The surface this nanobody covers is mostly an exposed face of β-strands, where hydrophobic side chains lie among acidic and basic ones. It belongs to a peptidase propeptide domain-containing protein from Pseudomonadota. All structures and binding effects described here are predictions, and nothing has been measured.

Target sequence: MIDNDTALEIARKRAEENGWPFGEPVWIEYRPGWLGRSGRFEIETSAGMLGSKSLFEIDAATGQILSAAYIPR

Starting nanobody: QVQLVESGGGLVQPGGSLRLSCAASRSLSSFMYVGWYRQAPGKERESVASHSRFSGTYYADSVKGRFTISRDNAKNTVYLQMNSLKPEDTAVYYCTTVERGSGEISWGQGTQVTVSS

Here is the predicted structure of the unmutated complex.
């Protein structure tokens, strides 16, 4: 299972690739798996830009990005 | 595929009130973001109000204290209460969601709000 810092780095790299803002404040929470499924990290940041969001879900076992979205201001 | 249907727009005098509704085709718990955007003629679309899990509720400075986002989970509906309306609030208002698990962004068709004397 990857840790918080690894999940944050994966999300940050995706944001850089897409030109999305990523920086403080950053929210991260691990959500454990269910019925033998691996858990996932949920990540959100606005990077201080009010009204916009970068949002990620990352597989905690593999580091695969399960979802990524950007909501502009 | 999520479907979002806005309603509640119309013509209102300055100082008036309207409540916009956005009926979603899925439980609101399936979204990690819900929000309202608006677009006035000749302007860029802008975020007006939103809610996400970690950062909570956001309002644009131009609407703070006048607009309130809320929800009714039993009806799968998001609301925007708009009070003390001004001509500058004239726009098409869109409901927007981001689906948990897929990251898919969905937009409604929009509802027109016109504030004029």
């Amino acid at each position: 299972m990857i840790d918080n810092d690894t999940a944050l780095e994966i999300a940050r790299k995706r944001a850089e690739e897409n030109g999305w803002p990523f920086g403080e404040p950053v929210w991260i929470e691990y959500r454990p798996g269910w019925l033998g499924r691996s858990g996932r990290f949920e990540i959100e940041t606005s990077a201080g830009m009010l009204g916009s969001k970068s949002l990620f879900e990352i597989d905690a076992a593999t580091g695969q990005i399960l979802s990524a979205a950007y909501i502009p201001r | 595929q999520v479907q979002l249907v806005e309603s509640g727009g119309g013509l209102v005098q300055p100082g008036g009130s309207l409540r916009l509704s956005c009926a979603a085709s899925r439980s609101l718990s399936s979204f990690m973001y819900v929000g309202w955007y608006r677009q006035a003629p000749g302007k860029e679309r802008e975020s007006v109000a939103s809610h996400s899990r970690f950062s909570g509720t956001y309002y644009a400075d131009s609407v703070k204290g006048r607009f309130t986002i809320s929800r009714d989970n039993a009806k799968n509906t998001v609301y925007l209460q708009m009070n003390s309306l001004k001509p500058e609030d004239t726009a098409v208002y869109y409901c927007t969601t981001v689906e948990r698990g897929s990251g898919e962004i969905s937009w409604g068709q929009g509802t027109q709000v016109t504030v004029s004397s």

Residues are numbered sequentially along each chain, not by an antibody scheme. Every step makes its substitutions in the running best, which is initially the starting nanobody.

What happens with Y33->R in CDR1, where the tyrosine rests against target K53 and I71? By the model, the nanobody is far less likely to bind, and the tyrosine stays. No reliable pose emerges, so there are no new contacts to read. Arginine plausibly covers I71 less well than a ring does, and it would bring positive charge near K53.

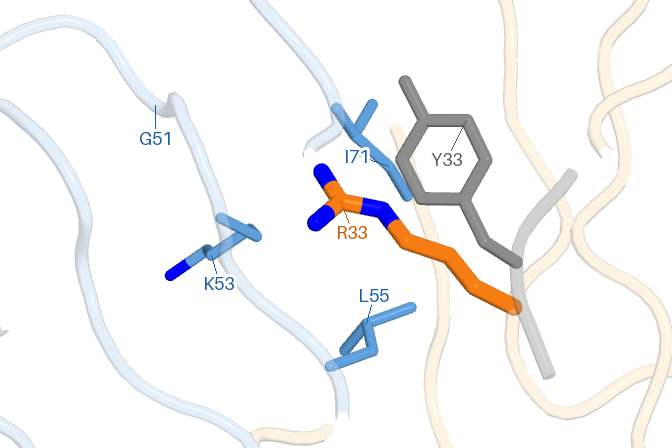
Y33->R near target G51, K53, L55 and I71, with the old side chain in gray, the new one in orange and target residues in blue. In every panel, a dashed line is a polar contact in that particular model; a bond that most other predictions lack is treated as absent in the text.

How does T96->Q fare at the start of CDR3, where threonine only grazes target I71? Binding becomes much less likely in the model, so T96 remains. Glutamine also just grazes I71, but binder Y37 and I105 both lose their packing against it. The longer side chain may disturb its neighbors.

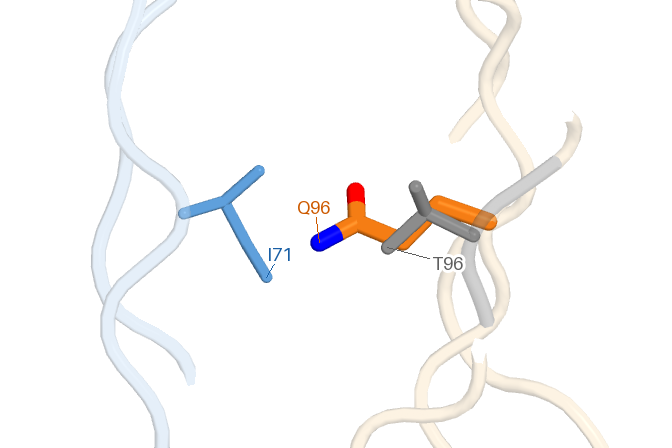
T96->Q beside target I71.

In CDR3, R100 forms a salt bridge with target E42 while lying close to the positive target R31, so what does R100->S do? The model finds this design more likely to bind, and it becomes the running best. Serine hydrogen-bonds to target E57, which binder M32 now contacts too. Relief from repulsion and the new bond appear to outweigh the lost salt bridge.

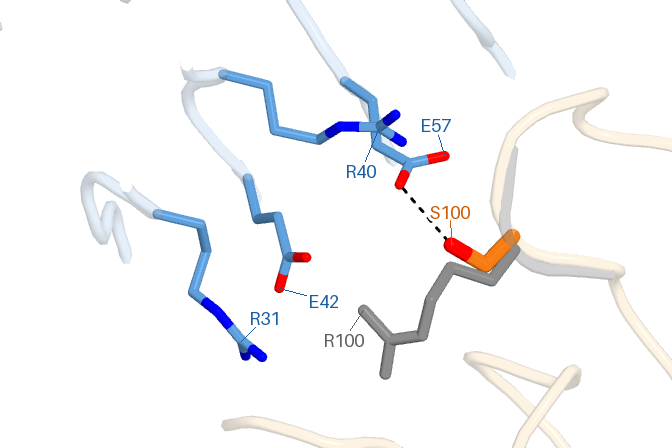
R100->S among target R31, R40, E42 and E57.

Binder S100 and the backbone of G101 both hydrogen-bond to target E57; what follows from S100->N/G101->A? The pair is far less likely to bind, by the model, and is dropped. The nanobody cannot be placed with confidence. Added bulk may upset the loop's fit against E57, though either substitution could be responsible.

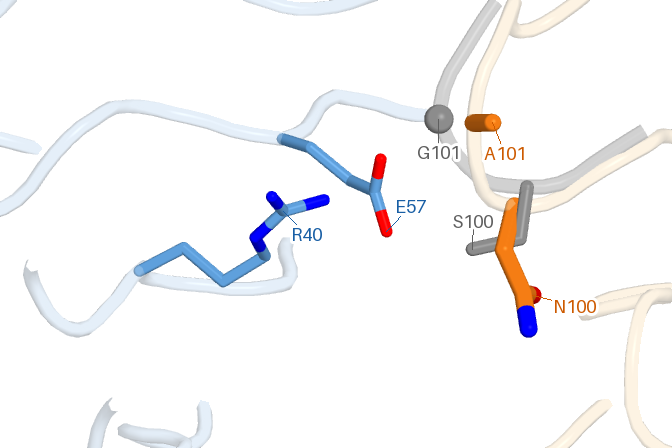
S100->N/G101->A with target R40 and E57.

Further along CDR3, S102 brushes target L66 and S67, and G103 brushes target S67, A68 and A69, so what comes of S102->T/G103->D? The predicted chance of binding falls, and neither is kept. The T102 backbone hydrogen-bonds to S67, and D103 to the backbone of A68, but binder I105 loses its packing on A69. The new polar bonds may not repay that loss and the cost of shedding water.

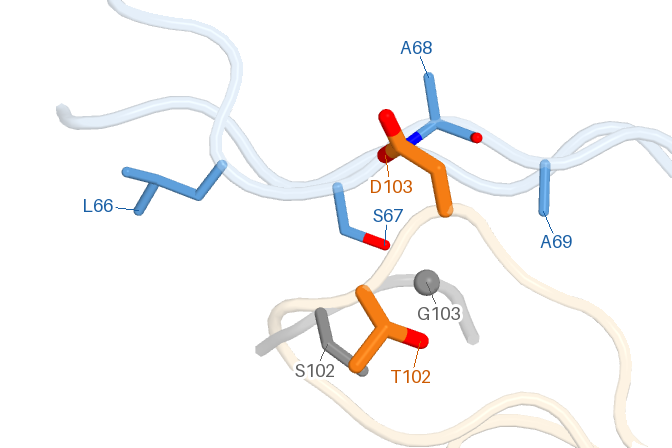
S102->T/G103->D along target L66, S67, A68 and A69.

What about R53->W in CDR2, where another arginine pairs with target E42 and sits near target R31? The model rates binding about as likely as before, and the running best keeps its arginine. Tryptophan lies against E42, so packing and reduced repulsion may roughly offset the missing salt bridge.

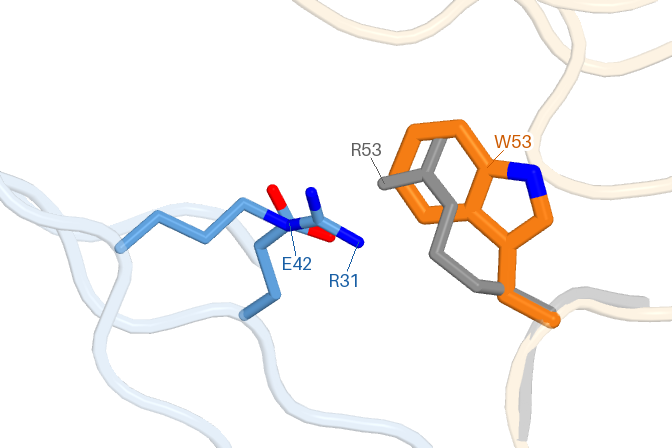
R53->W near target R31 and E42.

I105 in CDR3 nestles against target A69 and I71; how does the design respond to I105->A? It is much less likely to bind in the model, so isoleucine is retained. Alanine scarcely reaches I71. Binder Y33 gains contact with target L55, binder V98 with target A69, and binder S100 bonds to target R40, yet these apparently cannot replace the lost hydrophobic cover.

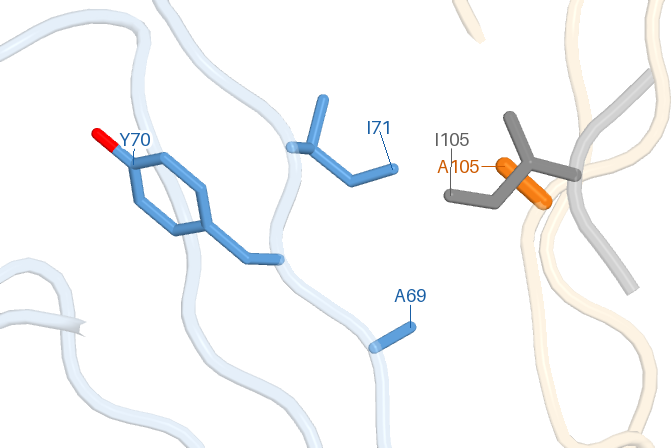
I105->A beside target A69, Y70 and I71.

What is the effect of S52->D in CDR2, where serine hydrogen-bonds to target E44? The model makes binding far less likely, and the step is discarded. Aspartate gains a salt bridge with target K53 but sits near the negative E44, and binder F54 and S55 lose their backbone bonds to that glutamate. Repulsion probably unsettles the loop's hydrogen-bond network.

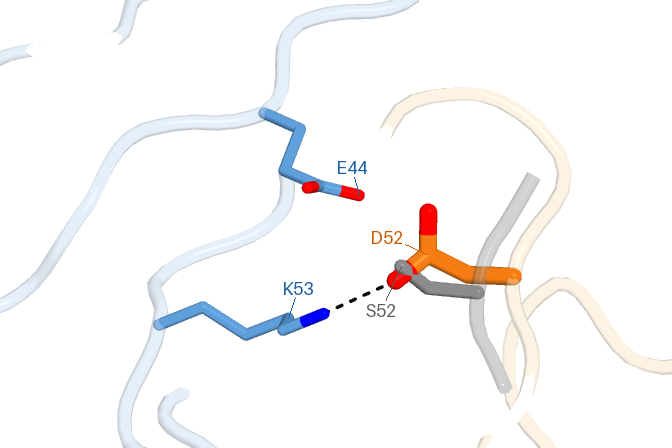
S52->D with target E44 and K53.

Back in CDR3, G101 bonds to target E57 through its backbone, so where does G101->R lead? The result is far less likely to bind, by the model, and glycine stays. The bond disappears, arginine lands near the positive target R40, and binder S47 loses contact with target R73. Both charge repulsion and the loss of glycine's flexibility could contribute.

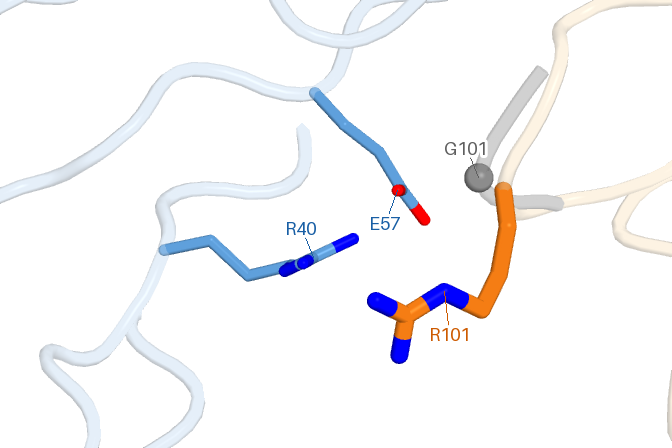
G101->R near target R40 and E57.

How does S100->R/G103->F play out, replacing the serine bonded to target E57 and the glycine that skims target S67 to A69? Predicted binding is less likely, leaving the running best unchanged. Phenylalanine spreads over target L55 to E57 and S67 to A69, while arginine regains its salt bridge to target E42 and presses against the like-charged target R31. Binder M32 loses target E57, and binder Y37 loses target I71. Undoing the earlier serine substitution probably costs something, and phenylalanine's own effect cannot be cleanly separated.

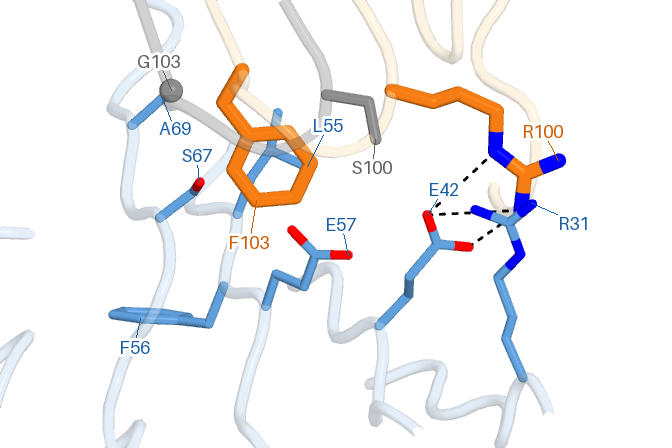
S100->R/G103->F among target R31, E42, L55, F56, E57, S67 and A69.

F54 in CDR2 lies across target W27, E29, E42 and E44, with a backbone bond to E44; what does F54->L bring? By the model, the nanobody is more likely to bind, making this the new running best. Leucine touches the same four residues and adds target I43, although the backbone bonds from binder positions 54 and 55 to E44 are lost. The smaller, branched side chain may fit better, but the contacts explain the gain only partly.

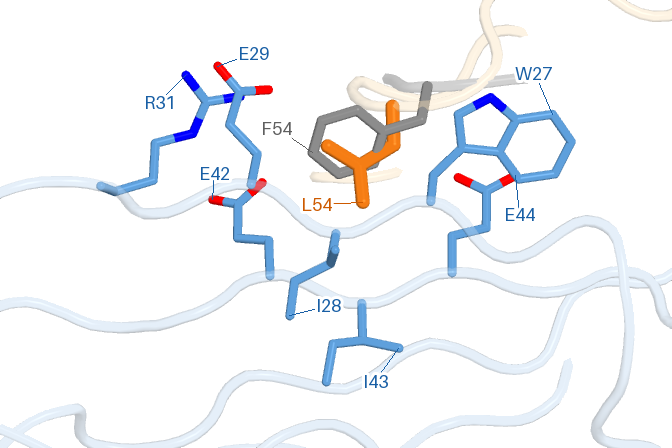
F54->L against target W27, I28, E29, R31, E42, I43 and E44.

What results from M32->L/S52->A, which changes a CDR1 methionine resting on target L55 and E57 and the CDR2 serine bonded to target E44? The computed likelihood of binding rises, and both substitutions join the running best. Leucine keeps methionine's partners, while alanine only lightly meets target E44 and K53. The backbones of binder R53 and L54 now bond to E44, and L54 reaches target I28, though binder Y33 loses K53. CDR2 may be settling more snugly, but neither substitution can take the credit alone.

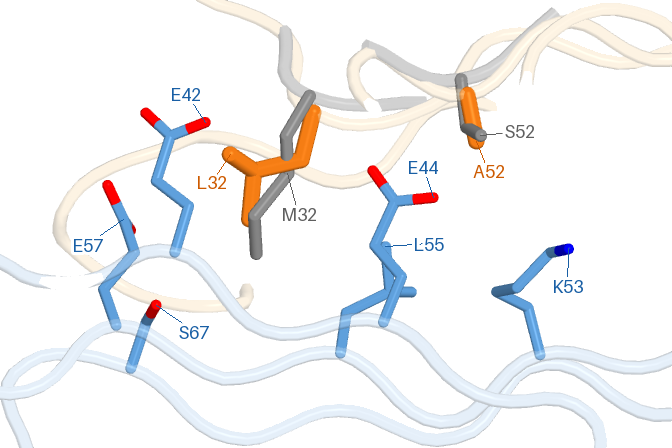
M32->L/S52->A with target E42, E44, K53, L55, E57 and S67.

With binder L54 on target W27 to E29 and E42 to E44, and binder S100 bonded to target E57, how does L54->E/S100->L turn out? It is much less likely to bind, according to the model, and is set aside. Glutamate forms a salt bridge with target R31 but lies among the acidic E29, E42 and E44. Leucine touches E57 without a hydrogen bond. Repulsion and the missing bond are both plausible causes.

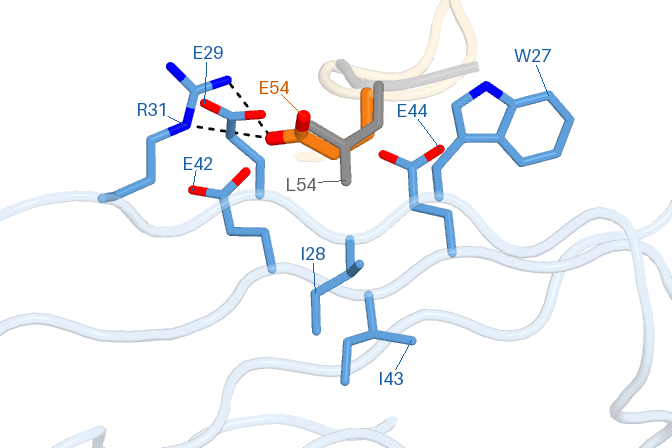
L54->E among target W27, I28, E29, R31, E42, I43 and E44.

What does I105->R do in place of the isoleucine covering target A69 and I71? The model judges binding less likely, so I105 stays. Arginine still lies against I71 and hydrogen-bonds to the backbone of target Y70, but no longer covers A69. Its long carbon stem may partly stand in for isoleucine, which would explain a milder loss than with alanine.

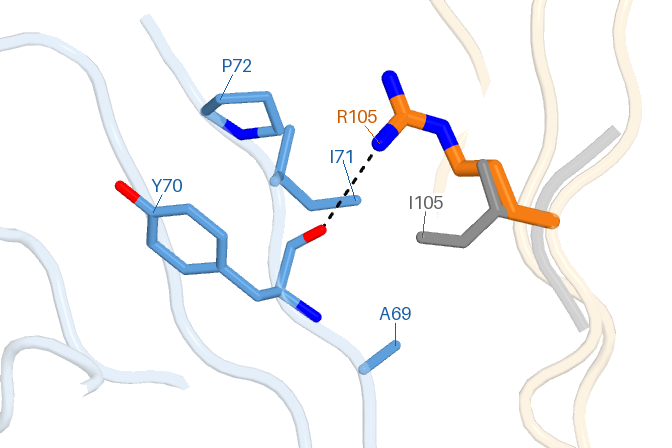
I105->R beside target A69, Y70, I71 and P72.

Binder A52 makes only faint contact with target E44 and K53, as binder T96 does with target I71, so what happens with A52->H/T96->F? Binding is far less likely in the model, and neither is carried forward. Histidine meets target E44 and L55, phenylalanine meets target I71 and P72, and salt bridges appear elsewhere. However, binder Y37 loses I71, binder R53 its backbone bond to target E44, and binder L54 its contact with target I28. Bulk at one or both sites may displace more valuable interactions than it adds.

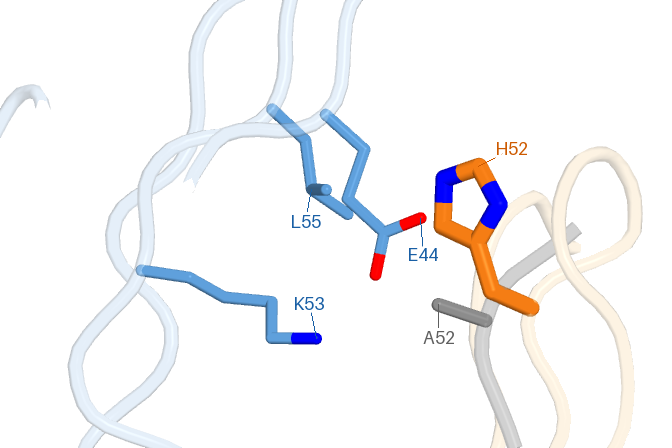
A52->H near target E44, K53 and L55.

Binder R53 leans on and forms a salt bridge with target E42, bonds through its backbone to target E44 and remains near target R31; what comes of R53->F? The design is less likely to bind, by the model, and arginine is kept. Phenylalanine hardly engages either glutamate, although binder Y33 regains target K53. Unlike tryptophan in an earlier background, it seems to offer too little packing to replace the salt bridge.

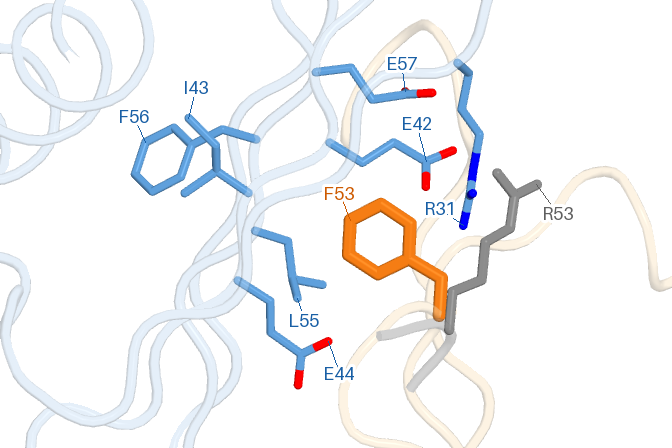
R53->F with target R31, E42, I43, E44, L55, F56 and E57.

The best design overall carries M32->L/S52->A/F54->L/R100->S. By the model it is far more likely to bind than the starting nanobody, and its interface is predicted with confidence.

Final sequence: QVQLVESGGGLVQPGGSLRLSCAASRSLSSFLYVGWYRQAPGKERESVASHARLSGTYYADSVKGRFTISRDNAKNTVYLQMNSLKPEDTAVYYCTTVESGSGEISWGQGTQVTVSS

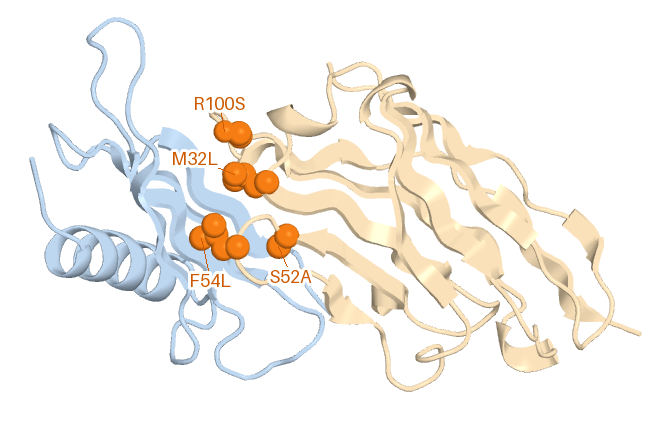
The whole final complex, with the target pale blue, the binder pale orange and the side chains that differ from the start as orange spheres.

The predictions favor a binder that surrounds target I71 with hydrophobic and aromatic side chains, here Y33, Y37, V98 and I105, while binder L32 and V98 cover target L55. On the acidic patch beside target W27, they favor leucine at binder position 54 and a residue at 53 that engages target E42, as arginine or tryptophan does. A small, neutral residue at 52 suits a CDR2 whose backbone, helped by S55, bonds to target E44. In CDR3, serine at 100 and glycine at 101 supply hydrogen bonds to target E57.

The predictions argue against acidic side chains at binder positions 52 and 54, arginine at 33, 100, 101 or 105, a shortened side chain at 105, and extra bulk at 96, though some of this evidence comes from paired substitutions. On this surface, new contacts tend not to pay when they come at the expense of the packing around target A69 and I71.